Student: A lysine in one of the target's loops lies against an aromatic ring and pairs with an aspartate, both from the antibody's light chain. The target is a bacterial DUF2188 domain-containing protein: MAKSGRTVSQRDDGTWANQKDGGRRATSLHKSQKQAADAARQNLKIEGGGELKIKNEDGKIRQKDTIAPAKDPFPPNG

The starting Fv, numbered sequentially along each chain, is: VH: QVQLQESGPGLVKPSETLSLTCTVSGGSITSSKYNWTWIRQSPGKGLEWIGHIRNTKRPNYNPSLKSRLTISIDTSKTQFSLKLSSVTAADTAIYYCVRLNIATGFDIWGQGTMVTVSS VL: DIQMTQSPSSLSASVGDRVTITCQASQDVSNFFNWYQQKPGKAPKLLIYDINKLHTGVPSRFSGSGSGTDFTFTISSLQPEDIATYFCQHSYEPPPAFGGGTKVEIK

Backbone model:
């Protein structure tokens, strides 16, 4: 169950979108992947934590981050 | 040094297709950093973005022109092109091919070519 | 579509004067906001990007400021070679758009 999640991806015009998972529109647009990821992390912190997915220019997921302690149904034992 | 040069007919009859080519020299046309753009400027009016193409991605068009517009790229010739169908006098303008550096802006412009739509 | 309203449409000033041009976007454009200079018979030239960053080779007398929807372009000390039309521009969402321009002349 994903309570909050965001995806950072590159649009066809080369801009980077910070988008809420399941949303129709980007929350914000940025000139770099890093800028979009930073914005997405800040949004997720305010929203109570969640999952951040960062996609490469080719659309494949490069990175997944859990922002703040969140509802991870399978946390590592350790 | 990267340079852009427009080529094509300067006179086009109403209802016909305006066709322009931009030749890019001194650099690559395949980098993901750049959008290859057409912008026009009407006499006495400001600048109007027409559309762009980015490497092999699908083009983006100004909605006001979309139904008449085709932009394409030929990476082997380092060229990109504009076709605007069904032209009228309202399409008379100076046409620029322009590089958009996504990190900054429209940083390299061709010299521009005047296109007149006239009987 | 996002409209760019630029003012004034023209101005005259003396060499050495401070010149200020304003631009208003109809929606928030974040930092996707630039200024261009066009001299007669020439293509536009990028001066300022990301609201306030000087493009390479641009003299420091040019500056930009503002945020969101309201932006300002300043020439701190007008020089004869600054006679041109200046345009604001956004690239936040397609279509990118330019302001109507400000023609700057010397008195």
């Amino acid at each position: 169950m994903a309570k909050s999640g965001r995806t950072v991806s590159q649009r066809d015009d080369g801009t980077w979108a910070n988008q809420k998972d399941g949303g129709r529109r980007a929350t914000s647009l940025h000139k770099s992947q890093k800028q979009a990821a930073d914005a997405a992390r800040q949004n997720l912190k305010i929203e109570g934590g969640g999952e951040l997915k960062i996609k490469n220019e080719d659309g494949k997921i490069r990175q997944k981050d859990t922002i703040a302690p969140a509802k991870d149904p399978f946390p590592p034992n350790g | 040094q990267v340079q852009l040069q427009e080529s094509g007919p300067g006179l086009v009859k109403p209802s016909e297709t305006l066709s322009l080519t931009c030749t890019v020299s001194g650099g690559s046309i395949t980098s993901s950093k750049y959008n290859w753009t057409w912008i026009r400027q009407s006499p006495g009016k400001g600048l109007e973005w027409i559309g762009h193409i980015r490497n092999t991605k699908r083009p983006n068009y100004n909605p006001s022109l979309k139904s008449r517009l085709t932009i394409s790229i030929d990476t082997s010739k380092t060229q990109f092109s504009l076709k605007l169908s069904s032209v009228t006098a309202a399409d008379t303008a100076i046409y620029y091919c322009v590089r958009l550096n996504i990190a900054t802006g429209f940083d390299i412009w061709g010299q521009g070519t005047m296109v007149t739509v006239s009987s | 579509d996002i409209q760019m309203t630029q003012s004034p449409s023209s101005l005259s000033a003396s060499v050495g004067d401070r010149v200020t041009i304003t631009c208003q976007a109809s929606q928030d454009v974040s930092n996707f906001f630039n200024w261009y200079q066009q001299k007669p018979g020439k293509a536009p030239k990028l001066l300022i990007y990301d609201i306030n960053k000087l493009h390479t080779g641009v003299p420091s007398r040019f500056s930009g400021s503002g945020s969101g929807t309201d932006f300002t372009f300043t020439i701190s000390s007008l020089q004869p070679e600054d006679i041109a039309t200046y345009f604001c521009q956004h690239s936040y969402e397609p279509p990118p758009a330019f302001g109507g321009g400000t023609k700057v002349e010397i008195k």

What kind of evidence do we have?

Tutor: Every structure and binding effect here is computed, not measured. That lysine is target K31.

Student: Heavy I102 rests against target G14, heavy A103 grazes K31, and light Y92 lies on L29. What about heavy I102->V and A103->S with light Y92->F?

Tutor: The predicted effect is negative. No reliable pose emerges, so the contacts offer no explanation.

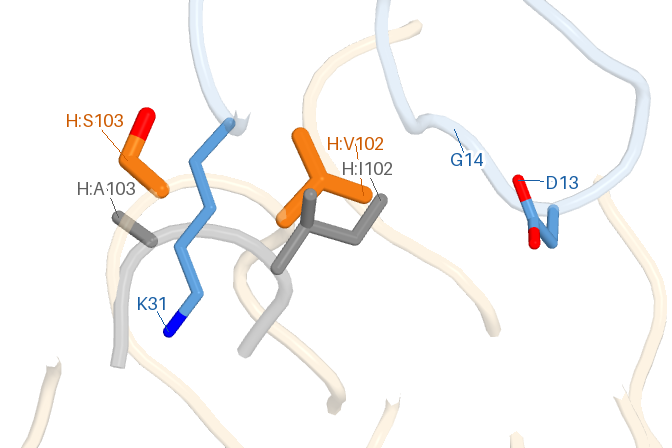
Heavy I102->V and A103->S near target D13, G14 and K31, with old side chains gray, new ones orange and target residues blue. Throughout, dashed lines are the polar contacts of just the one model drawn; the discussion ignores those that don't recur across predictions.

Student: Next come heavy R58->K with light Y92->R and P94->T. Besides Y92 on target L29, R58 brushes D12, and P94 brushes R11 and D13.

Tutor: The modelled interaction gets weaker. Light R92 keeps the L29 contact and forms a backbone hydrogen bond with target R11, but its positive charge sits near R11 and R25. Repulsion may contribute.

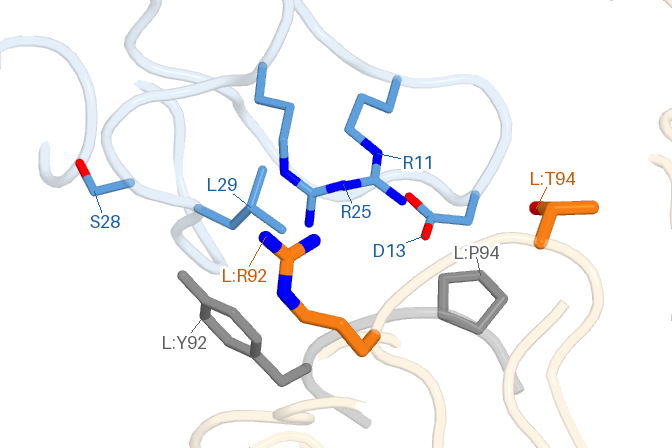
Light Y92->R and P94->T with target R11, R25 and L29.

Student: And heavy L100->G with light E93->D and P94->S? L100 has no steady contact, E93 grazes target L29, and P94 skims R11 and D13.

Tutor: This variant is predicted to boost binding and becomes the working design. Light D93 forms a salt bridge with target R11 and settles against L29. The shorter acid plausibly places its charge better, though three mutations share the credit.

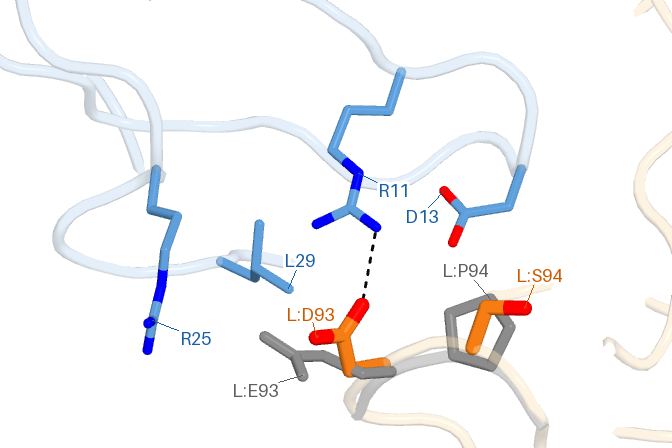
Light E93->D and P94->S with target R11, D13 and L29.

Student: Heavy N35 touches target D13 and hydrogen-bonds to its backbone. What does N35->Q do alone?

Tutor: It is expected to enhance affinity, so it is carried forward. Q35 keeps the hydrogen bond but sits less closely against D13, which heavy N60 now meets. The longer amide may give the target loop more room.

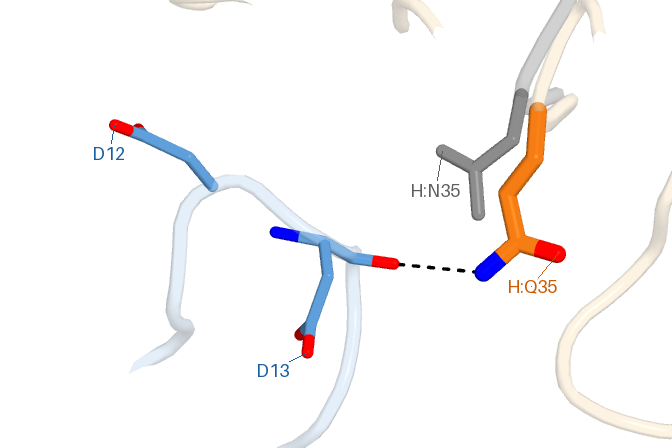
Heavy N35->Q beside target D12 and D13.

Student: Heavy R54 hydrogen-bonds to target Q10 and the R11 and D12 backbone, and covers D13 and G14. Heavy N60 touches D13, while light Y92 lies on L29 and bonds to its backbone. Suppose we make R54->G, N60->R and Y92->W?

Tutor: That variant is far less likely to bind, by the model, and has no dependable pose. Glycine cannot supply arginine's side-chain hydrogen bonds, a plausible cost, but the other mutations may matter too.

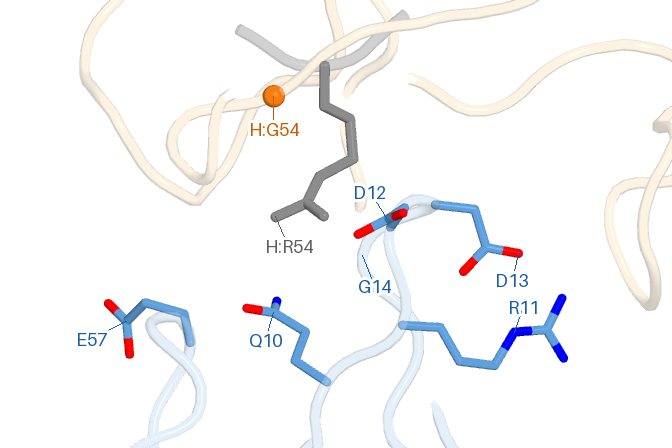
Heavy R54->G with target Q10, R11, D12, D13 and G14.

Student: How about heavy R54->H and K57->Y with light N31->S? R54 holds that same stretch, K57 touches target D12 and bonds to E57's backbone, and N31 touches K31 with a backbone hydrogen bond.

Tutor: The predicted effect is strongly negative, with no trustworthy placement. Histidine may lack arginine's reach, though it isn't tested alone.

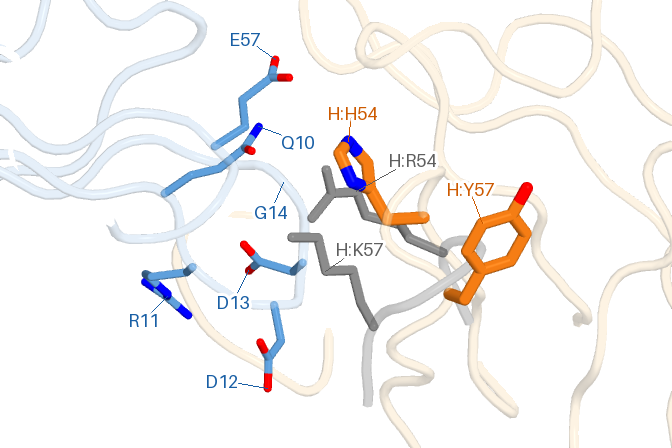
Heavy R54->H and K57->Y with target Q10, R11, D12 and E57.

Student: Light F32 nestles among target T15, L29, H30 and K31. Heavy I102 now touches T15, and light Y92 still holds L29. What follows from F32->Y, I102->R and Y92->S?

Tutor: The modelled interaction gets much weaker, and the pose is uncertain. All three change side chains lying against the target, so lost fit is a reasonable guess.

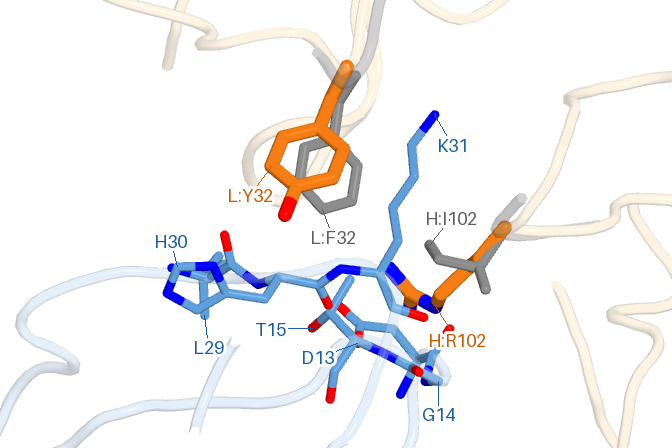
Light F32->Y and heavy I102->R, laid onto the earlier pose, with target T15, L29, H30 and K31.

Student: Take heavy Q35->N and A103->E with light D93->E. Q35 bonds to target D13's backbone, A103 has a backbone hydrogen bond with K31, and D93 pairs with R11 and touches L29.

Tutor: Together they are expected to reduce affinity. Both hydrogen bonds survive, but light E93 loses the salt bridge, and heavy R54 releases the R11 and D12 backbone. That fits a preference for glutamine at heavy 35 and aspartate at light 93.

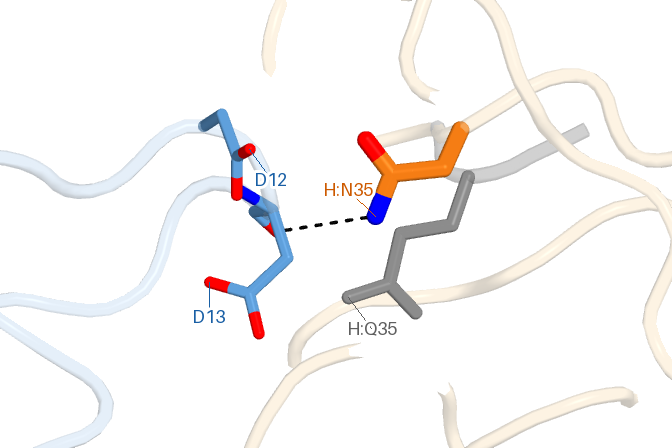
Heavy Q35->N beside target D12 and D13.

Student: What of heavy K57->R and I102->N with light F32->Q? K57 meets target D12 and E57, I102 meets T15, and F32 spans T15 and L29 through K31.

Tutor: They are predicted to diminish binding sharply, leaving no credible pose. Polar amides may be poor substitutes for those two hydrophobic side chains.

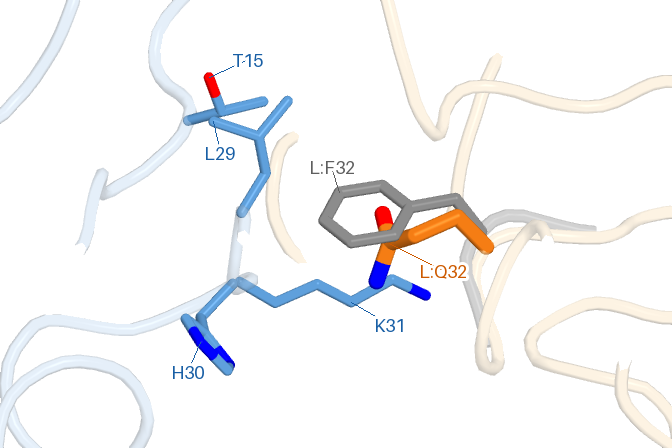
Light F32->Q, laid onto the earlier pose, with target T15, L29, H30 and K31.

Student: Light D50 forms the salt bridge with target K31. What if D50->T joins heavy K57->M and I102->M, changing the contacts with D12, E57 and T15 too?

Tutor: By the model, this variant is much less likely to bind, and its position is unresolved. Threonine cannot pair charges with K31, which may be part of the reason.

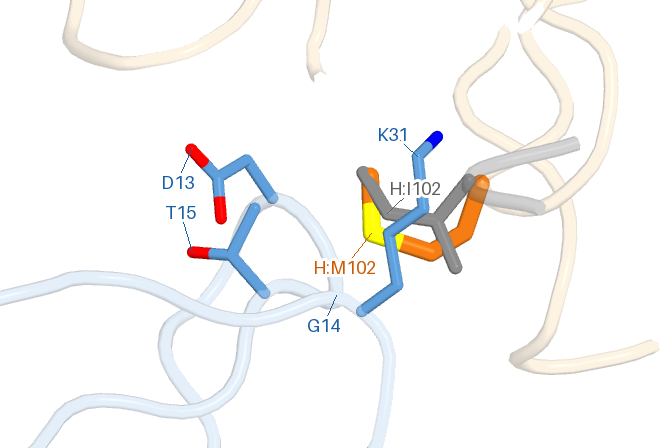
Heavy I102->M with target G14, T15 and K31.

Student: Consider heavy T30->S and A103->P with light P96->A. Only A103 has a steady contact, its backbone hydrogen bond with target K31.

Tutor: The predicted effect is positive, giving a new working design. P103 keeps that bond, while heavy K57 loses its bond to target E57 and heavy I102 leaves T15. The contacts don't explain the gain, though proline might steady heavy CDR3.

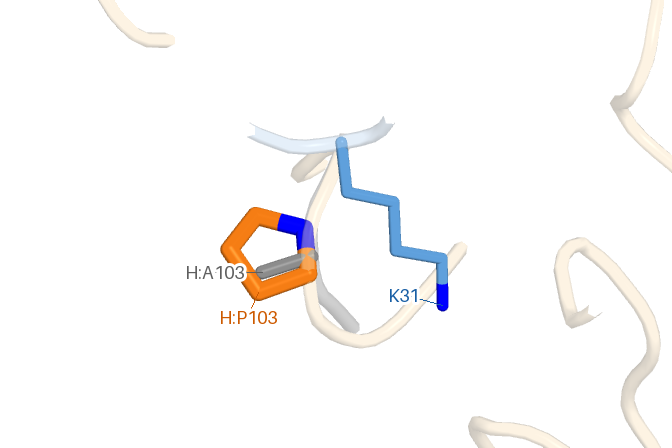
Heavy A103->P beside target K31.

Student: Light Y92 lies on target L29 and bonds to its backbone. How does Y92->K fare alone?

Tutor: It is expected to reduce affinity greatly. Lysine still touches L29 but loses the hydrogen bond, and light D93 slips off L29. A flexible, charged chain probably fits here less well than tyrosine's ring.

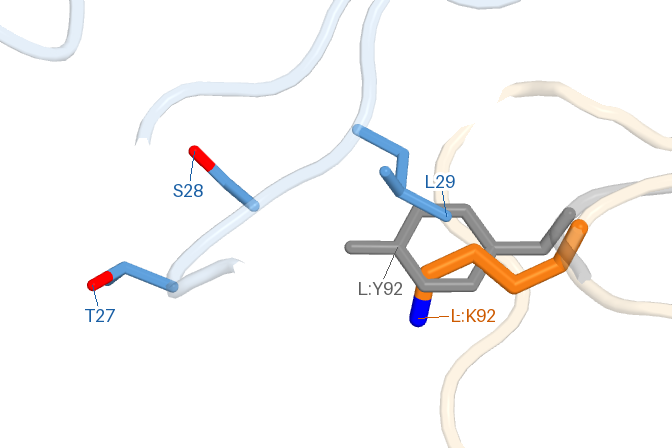
Light Y92->K with target T27, S28 and L29.

Student: Now heavy K57 touches target D12, heavy I102 touches G14 and K31, and light D50 pairs with K31. What about K57->R, I102->F and D50->S?

Tutor: The modelled interaction becomes far weaker, without a convincing pose. Phenylalanine might crowd the site and serine removes the charge pair, but their effects can't be separated.

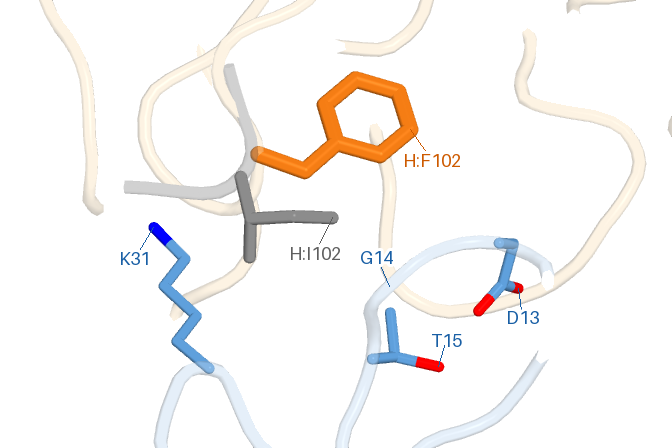
Heavy I102->F, laid onto the earlier pose, with target G14, T15 and K31.

Student: And heavy Q35->W and N60->S with light N31->P? Q35 bonds to target D13's backbone, N60 brushes D12 and D13, and N31 touches and hydrogen-bonds with K31.

Tutor: This combination is predicted to diminish binding severely, and no pose is dependable. Tryptophan could be too bulky, or proline could distort light CDR1.

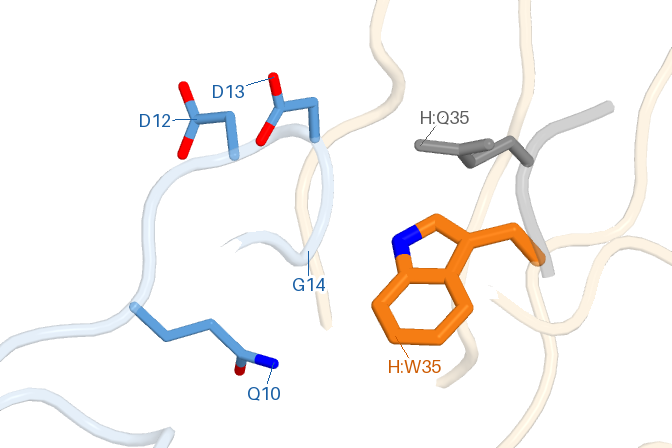
Heavy Q35->W with target Q10, D12, D13 and G14.

Student: Neither heavy T56 nor light P95 steadily contacts the target. What happens with T56->R and P95->D?

Tutor: The variant is more likely to bind, by the model, and becomes the working design. Neither new residue makes steady contact, but light S94 now hydrogen-bonds to target R11 and D13, while light Y92 loses its bond to L29's backbone. Removing proline may let light CDR3 rearrange, though neither mutation is isolated.

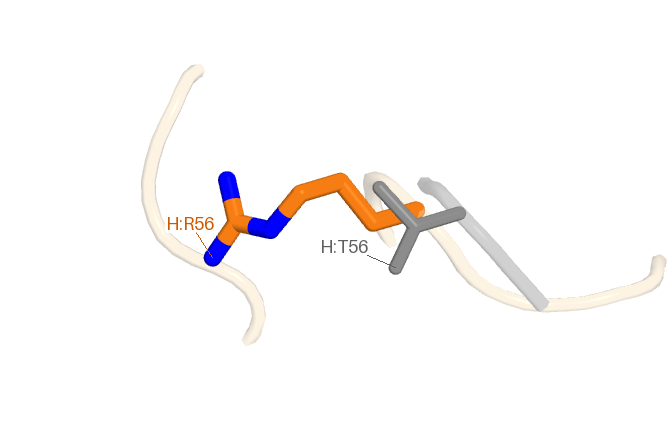
Heavy T56->R, with no target residue close enough to draw.

Student: Light Y92 still rests against target L29. What does Y92->S do alone?

Tutor: The predicted effect is strongly negative, and no reliable pose remains. With the hydrogen bond already gone, this suggests that the ring's fit against L29 matters in itself.

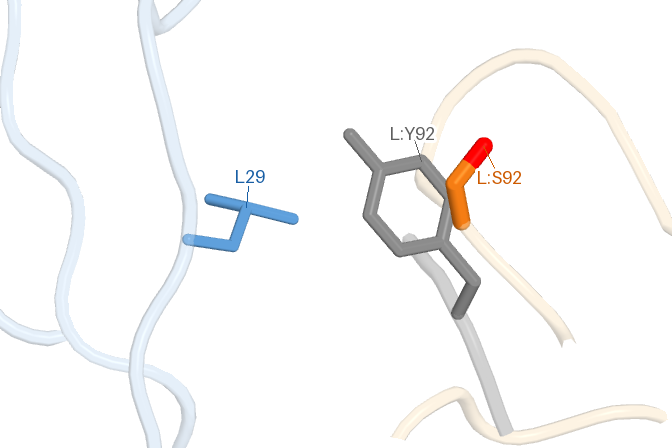
Light Y92->S beside target L29.

Student: Which design is best overall?

Tutor: The working design, with heavy T30->S, N35->Q, T56->R, L100->G and A103->P, plus light E93->D, P94->S, P95->D and P96->A. It is predicted to bind far better than the start, with a confidently modelled interface: VH: QVQLQESGPGLVKPSETLSLTCTVSGGSISSSKYQWTWIRQSPGKGLEWIGHIRNRKRPNYNPSLKSRLTISIDTSKTQFSLKLSSVTAADTAIYYCVRGNIPTGFDIWGQGTMVTVSS VL: DIQMTQSPSSLSASVGDRVTITCQASQDVSNFFNWYQQKPGKAPKLLIYDINKLHTGVPSRFSGSGSGTDFTFTISSLQPEDIATYFCQHSYDSDAAFGGGTKVEIK

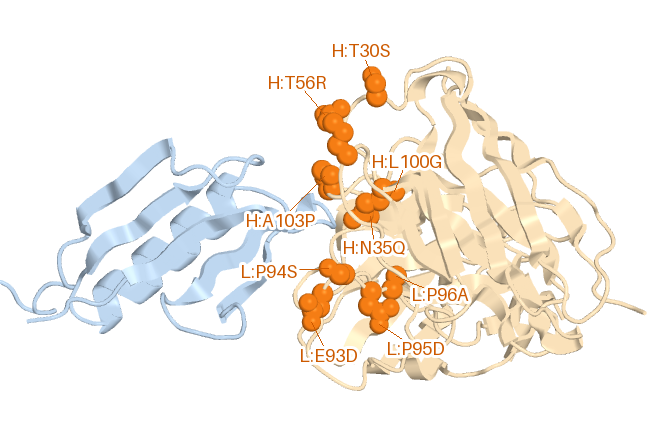
The final complex, target pale blue and binder pale orange, with side chains that differ from the start as orange spheres.

Student: So what does this target want?

Tutor: The predictions favor polar partners along target R11 to D13: arginine at heavy 54 and glutamine at heavy 35 for the backbone, aspartate at light 93 for R11's charge, and serine at light 94 for hydrogen bonds. Heavy H52 lies against D13, and heavy S32 bonds to target E57.

From target L29 to K31, they favor tyrosine at light 92, phenylalanine at light 32, isoleucine at heavy 102 and aspartate at light 50, with light N31 and heavy P103 making backbone hydrogen bonds with K31.

The clearest things to avoid are lysine or serine at light 92. Replacing heavy R54, K57 or I102, or light N31, F32 or D50, also fares poorly in the model, but only in combinations, so each one's importance is less certain.